# Fitting a nanobody to an MRP-126-like protein

A tryptophan, the only one in the target sequence, sits in a largely helical site among hydrophobic side chains and several charged ones. The target is an MRP-126-like protein from Gouania willdenowi, and the binder is a nanobody with three binding loops, CDR1 to CDR3.

Target sequence: MSELMTALETVMKVYDEYAAKDEQTGTLTKTEAKQLMQEQLSERFEGTEDEGKVDQIFEEFDCDSNGEINFGEFGWLVCSILHAIHKKCPA

Starting nanobody: EVQLVESGGGLVQAGGSLGLSCSASGLRPLSSIMGWYRQAPGKQREFVARIDILFQTDYADTVKGRFTISRDNAKNTVYLQMNSLKPEDTAVYYCSSEDFLGNDYWGQGTLVTVSS

The predicted pose of the binder on its target:
Amino acid sequence: MSELMTALETVMKVYDEYAAKDEQTGTLTKTEAKQLMQEQLSERFEGTEDEGKVDQIFEEFDCDSNGEINFGEFGWLVCSILHAIHKKCPA
Amino acid sequence: EVQLVESGGGLVQAGGSLGLSCSASGLRPLSSIMGWYRQAPGKQREFVARIDILFQTDYADTVKGRFTISRDNAKNTVYLQMNSLKPEDTAVYYCSSEDFLGNDYWGQGTLVTVSS
Repeated sequence: MSELMTALETVMKVYDEYAAKDEQTGTLTKTEAKQLMQEQLSERFEGTEDEGKVDQIFEEFDCDSNGEINFGEFGWLVCSILHAIHKKCPA
Repeated sequence: EVQLVESGGGLVQAGGSLGLSCSASGLRPLSSIMGWYRQAPGKQREFVARIDILFQTDYADTVKGRFTISRDNAKNTVYLQMNSLKPEDTAVYYCSSEDFLGNDYWGQGTLVTVSS
């Protein structure tokens, strides 16, 4: 298994694990998405307004305003984060 | 279509302060890296500040400690607070947006003049 394929499978696995916490759906609820961001992206959310920043991110990616993030929307979030990281780490 | 509109430019005395705003509209403008650039007459456009989706910031050395970039996603607005202004800060200030698809968007600019 290539490093790239392993990374892609990990992204999928993380999404599925958090989405599975809701008994009724395979999508991320607002609560599940907040947990995912806080637990998996915690080094970026340290500070006095972490909940407010997480809320703002969720609302930006909940495209149909149904209170949930599907896998495609999560993919957009992942790509946006990768773009930001790549921009800061030129070397 | 992403549209960026700057405001808040004007004439200010050296040592003074000025706040710039950039109103963003269109599909997911705040999932992008937002930034400020400036161009003085006869010079190349230069980087000033940027802020990403995770609220991480970066500044040009010439403005560190004097300028602060921030964002308010609820208002779809990015701000540049400029303190301790110097005559060399005189320029047209441009708001920018860069998404992961390689699209770059620019505002029309707002003029800041710092008099000595």

All structures and binding effects here are computed, not measured, and may be mistaken. Residues are numbered sequentially along each chain, not by an antibody scheme. Substitutions are always in the nanobody and are made on the working design, the best so far, which is initially the starting sequence.

## Design 1

How does the D52N, F55W, F100Y variant bind compared with the starting nanobody?

Prediction: It is expected to bind more tightly. In CDR2, N52 gives up a salt bridge to target R44 but stays against target A84. The larger W55 covers target K53, Q56 and I57, where phenylalanine reaches only K53. In CDR3, Y100 keeps the contacts with target W76, C79 and H83. The wider coverage may outweigh the lost charge pair, though no substitution is tested alone. All three enter the working design.

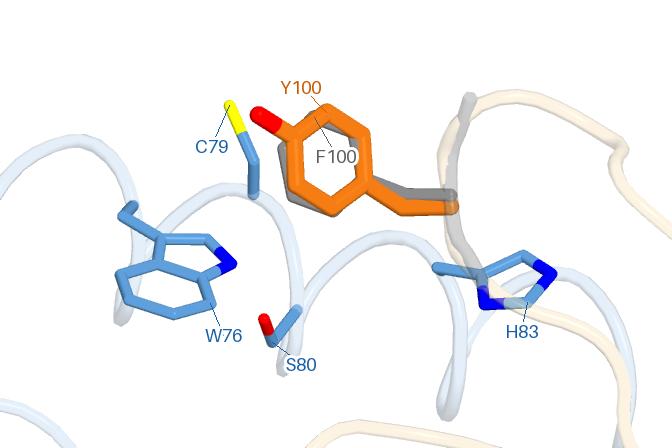
F100Y beside target W76, C79 and H83, with the old side chain gray, the new one orange and target residues blue. Each close-up shows one of several predicted models, with close polar atoms joined by dashes; only those that persist from model to model count as bonds in the text.

## Design 2

Do L30N and Y100E reduce predicted binding?

Prediction: Yes, they reduce it. In CDR1, L30 lies against target Q56, I57 and E60, whereas N30 shifts to target F61 and W76. E100 loses the tyrosine's contact with W76, and binder R28 lets go of target E60. Polar replacements probably cover these surfaces less well. Neither is kept.

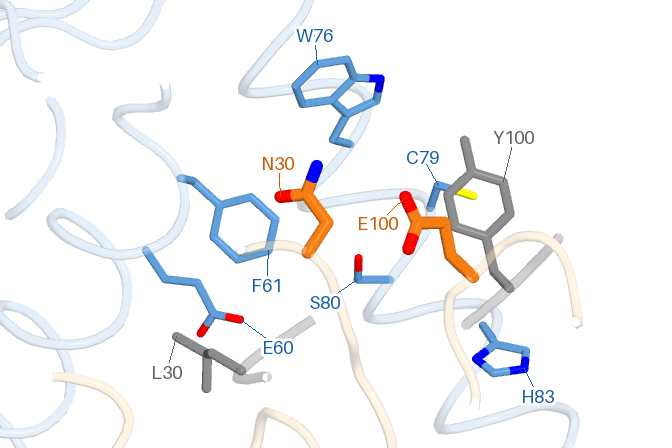
L30N and Y100E near target E60, F61, W76 and H83, with the old binder laid onto the new pose.

## Design 3

A colleague thinks the P29I, R50E variant binds more poorly than the working design. Is that expected?

Prediction: No, it should bind more strongly. R50 in CDR2 only grazes target K87, K88 and P90, bringing a positive charge near two lysines. E50 instead forms a salt bridge with K87. That is a plausible source of the gain, although residue 29, which has no lasting target contact in either form, could influence the shape of CDR1. Both are carried forward.

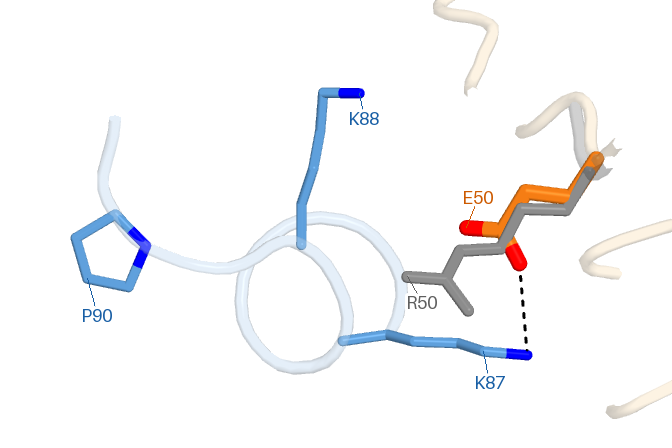
R50E beside target K87, K88 and P90.

## Design 4

Does the L30D, S31N, Y100D variant show enhanced predicted affinity?

Prediction: No, it is greatly diminished, and no reliable bound arrangement emerges. In the working design, L30 touches target E60, while S31 and Y100 both touch target W76. Aspartate at 30 may be repelled by E60, and aspartate at 100 cannot supply a ring's broad surface. The working design stands.

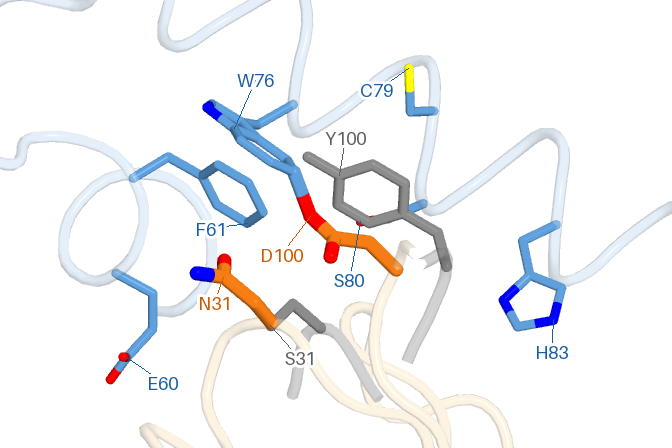
Y100D and S31N near target F61, W76, C79 and H83.

## Design 5

True or false: the R28I, E98D variant would outperform the working design.

Prediction: False, the two are expected roughly to tie. In CDR1, I28 trades arginine's salt bridge and hydrogen bond with target E60 for packing against E60 and target W76. In CDR3, the shorter D98 packs less but preserves the hydrogen bond to target H83 and the salt bridge to target K87. Both changes may be tolerated, or their effects may cancel. Neither is adopted.

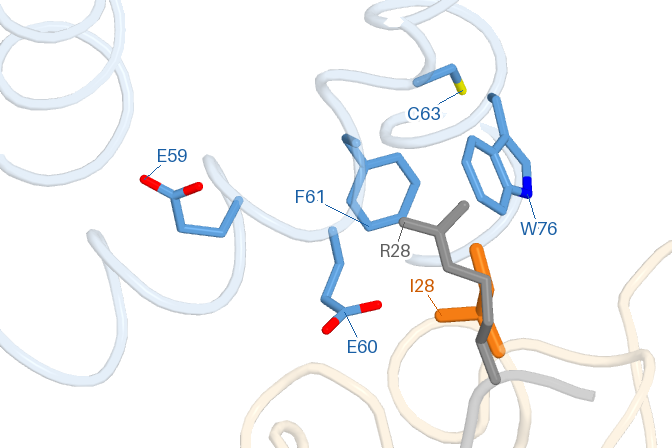
R28I near target E60, F61 and W76.

## Design 6

How does the S31I, I53F, W55F variant compare with the working design?

Prediction: Its modelled binding is far weaker, with no dependable placement on the target. I53 in CDR2 normally fits against target F61, S80 and I81, where a rigid ring may be too bulky. Isoleucine also enlarges residue 31 beside target W76, and F55 offers less surface than tryptophan. Any of these could be responsible, and all are dropped.

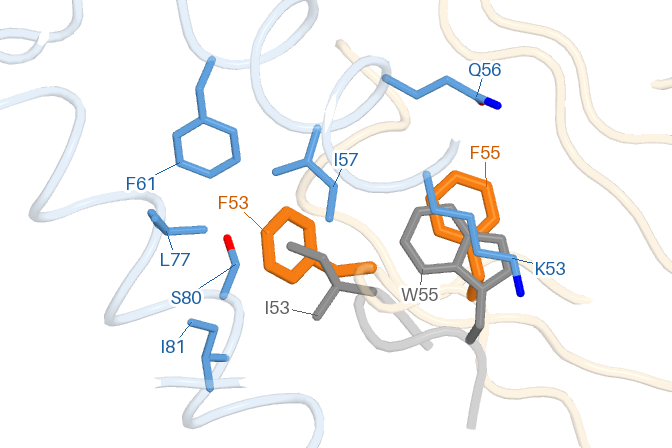
I53F and W55F near target K53, I57, F61 and I81.

## Design 7

Do L30R and D99Q reduce predicted binding?

Prediction: Yes, sharply, leaving no trustworthy complex to inspect. Arginine might seem a good partner for target E60, but it replaces a leucine that also rests on target Q56 and hydrophobic I57. D99 in CDR3 only brushes target H83, so its contacts say little about what glutamine does. The working design is unchanged.

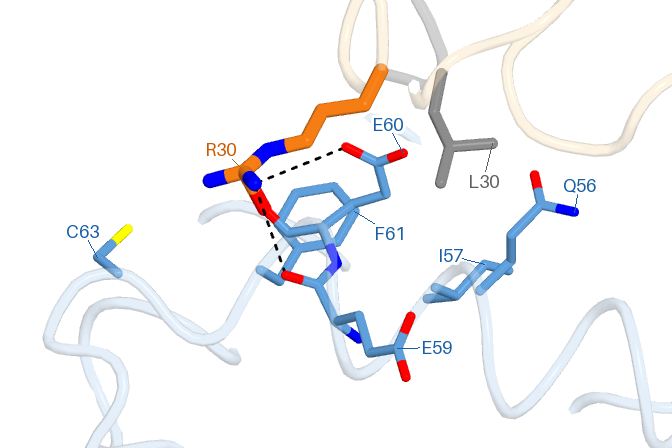
L30R near target Q56, I57 and E60.

## Design 8

Is a colleague's suspicion that E50Y with N52M weakens binding borne out?

Prediction: No, computed binding is comparable. Y50 replaces the salt bridge to target K87 with a hydrogen bond and packing, and M52 reaches both target A84 and K87. Nearby, binder W55 gains target F45 while binder L54 loses target I81. Lysine has a hydrocarbon stem as well as a charged tip, so uncharged partners can apparently serve it too. The pair is not retained.

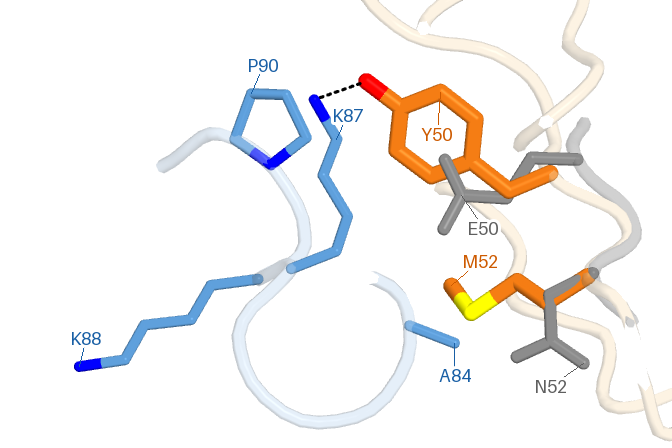
N52M and E50Y beside target A84, K87 and K88.

## Design 9

Does the E50R, W55F variant show enhanced predicted affinity?

Prediction: No, it is much diminished, and the model finds no convincing way to seat it. Both substitutions restore starting residues. R50 removes the acidic partner of target K87, and F55 shrinks the ring lying across target K53, Q56 and I57. The result suggests that at least one of E50 and W55 matters, and both stay.

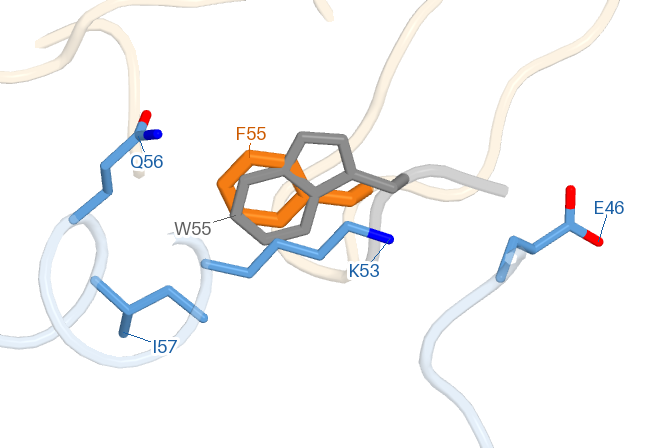
W55F near target K53, Q56 and I57.

## Design 10

True or false: the S31A, I33N variant would bind better than the working design.

Prediction: False, it is expected to underperform. Serine at 31 rests on target W76, which alanine merely skims. N33 in CDR1 retains isoleucine's contacts with target H83 and K87 and adds a hydrogen bond to H83, but binder E98 loses its own bond to that histidine. The new bond therefore looks like an exchange, with nothing to offset the looser packing. Both substitutions are discarded.

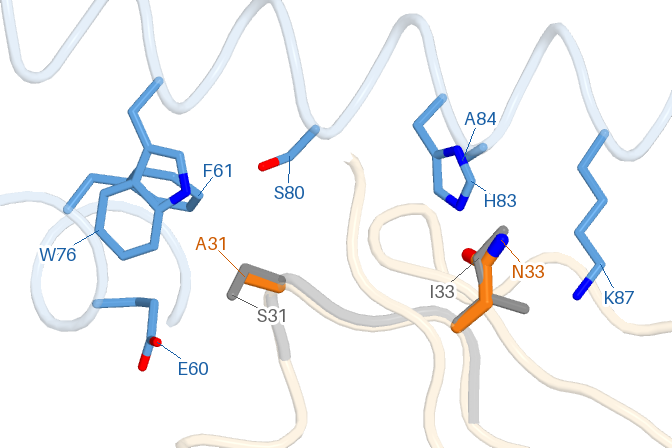
I33N and S31A near target W76, H83 and K87.

## Design 11

How does the L54F, D58Y, Y100D variant bind relative to the working design?

Prediction: It is expected to bind far more weakly, and its position on the target is unresolved. L54 in CDR2 normally nestles against target F45 and I81, with a backbone hydrogen bond to target E46. Phenylalanine may crowd that spot, while D100 again removes the ring beside target W76. D58 scarcely reaches target K88, so its part is unclear. None is kept.

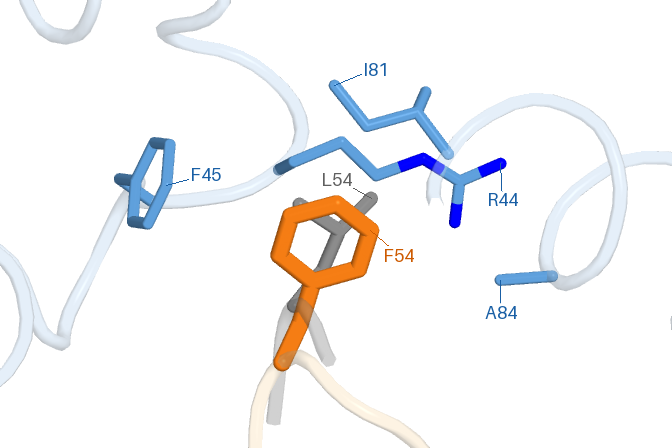
L54F near target R44, F45 and I81.

## Design 12

Do S31F and D99Q reduce predicted binding?

Prediction: Yes, severely, and no credible complex results. A phenyl ring may not fit where the small S31 meets target W76. However, D99Q, at the edge of the interface by target H83, also appears in design 7, so it could contribute to both losses. The working design remains.

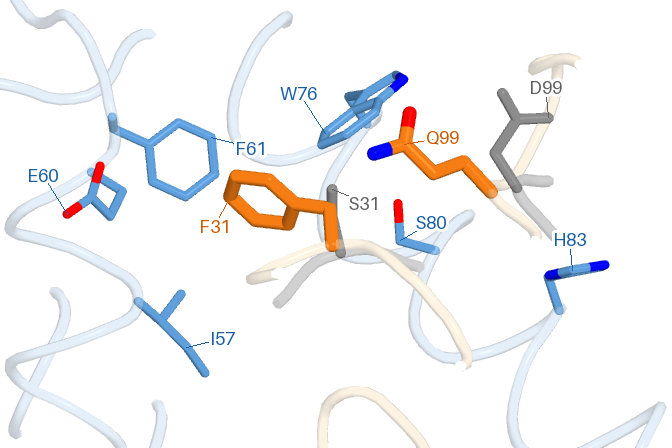
S31F and D99Q near target F61, W76 and H83.

## Design 13

A colleague expects the L54Y, T57H variant to bind more poorly. Does the model agree?

Prediction: Yes, and by a wide margin. Y54 still touches target F45 and I81 and adds R44, but loses the backbone bond to target E46. Binder T57 hydrogen-bonds to target E46 and K88, whereas H57 makes no stable contact. Binder I53 also loses target S80 and I81, suggesting that the larger residues unseat CDR2. Neither is carried forward.

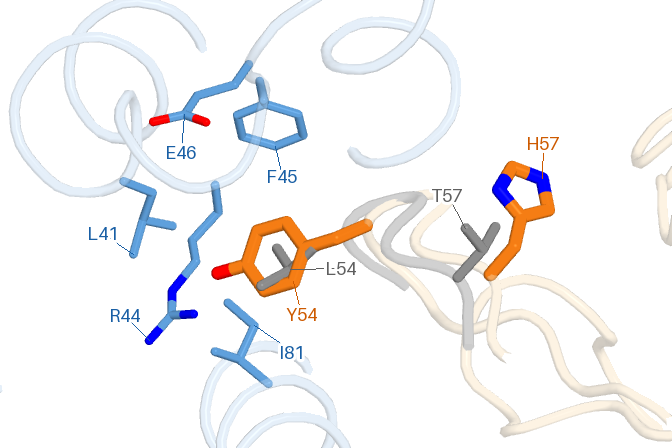
L54Y and T57H near target R44, F45, E46 and I81.

## Design 14

Does the W55F, Y100F variant show enhanced predicted affinity?

Prediction: No, it falls steeply. F55 keeps target K53 and Q56 but exchanges I57 for F45, and neighbouring binder L54 loses its backbone bond to target E46. F100 keeps the tyrosine's packing partners and adds target S80, but lacks its backbone bond to target H83. Such modest shifts do not fully explain so large a drop. W55 and Y100 stay in the working design.

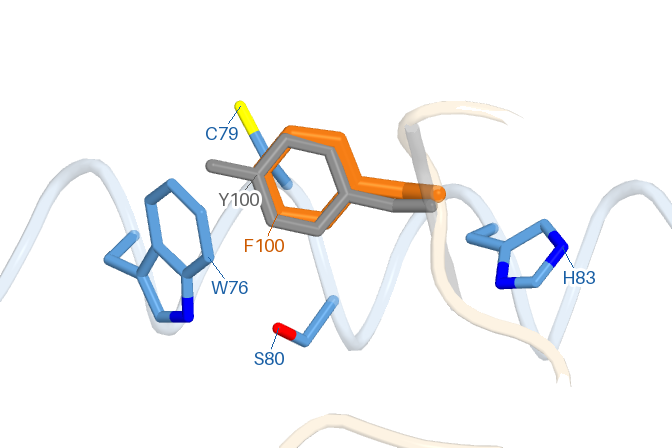
Y100F beside target W76, C79, S80 and H83.

## Design 15

True or false: the S31L, E50Y, T57K variant would outperform the working design.

Prediction: False, its computed binding is weaker. L31 meets target E60 and F61 but leaves W76. Y50, here without M52, lies against target C89 and no longer engages K87. K57 keeps a backbone bond to target E46 but loses threonine's other bonds to E46 and K88. New contacts from binder framework residue F47 to target C89 and P90 apparently do not compensate. All three are set aside.

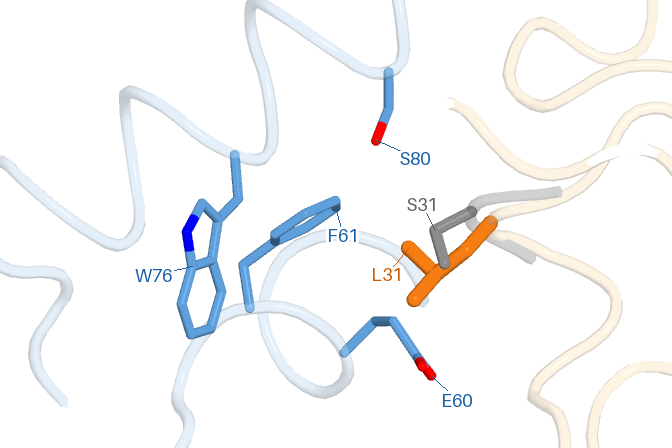
S31L near target E60, F61 and W76.

## Design 16

How does the S31P, S32N variant bind compared with the working design?

Prediction: It is expected to bind more tightly. P31 retains serine's contact with target W76 and adds target E60 and F61. Proline's compact ring suits aromatic neighbours and may also steady CDR1. Residue 32 has no persistent target contact before or after, though an indirect contribution remains possible. Both join the working design.

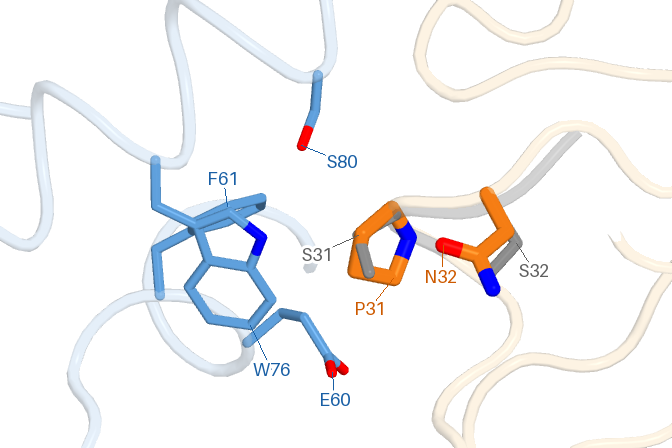
S31P and S32N near target E60, F61 and W76.

## What the target wants

The best design overall is design 16, carrying P29I, S31P, S32N, R50E, D52N, F55W and F100Y. It is predicted to bind far better than the start, with moderate confidence in the modelled interface.

Final nanobody: EVQLVESGGGLVQAGGSLGLSCSASGLRILPNIMGWYRQAPGKQREFVAEINILWQTDYADTVKGRFTISRDNAKNTVYLQMNSLKPEDTAVYYCSSEDYLGNDYWGQGTLVTVSS

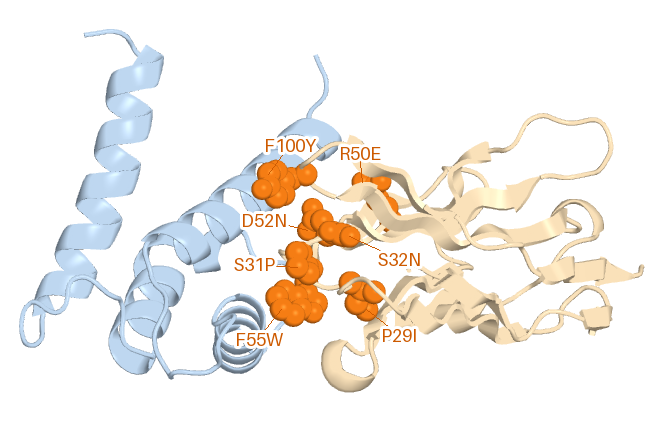
The whole final complex, with the target pale blue, the binder pale orange and side chains that differ from the start as orange spheres.

Because substitutions come in groups, preferences at single positions are inferences. In CDR1, the predictions favor leucine at 30 against target Q56, I57 and E60, compact proline at 31 against target F61 and W76, and isoleucine at 33 against target H83 and K87. In CDR2, they favor branched aliphatic residues at 53 and 54 around target I81, tryptophan at 55 across target K53, Q56 and I57, and threonine at 57 bonding to target E46 and K88. In CDR3, they favor tyrosine at 100 against target W76, C79 and H83.

Target K87 is well served by acidic residues at binder positions 50 and 98, although Y50 with M52 does about as well. Position 28 also appears to have some latitude.

The predictions argue against polar or charged residues at 30, bulky ones at 31, aromatic rings at 53 or 54, phenylalanine at 55, larger basic residues at 57 and acids at 100. They also give reason for caution with arginine at 50 and glutamine at 99.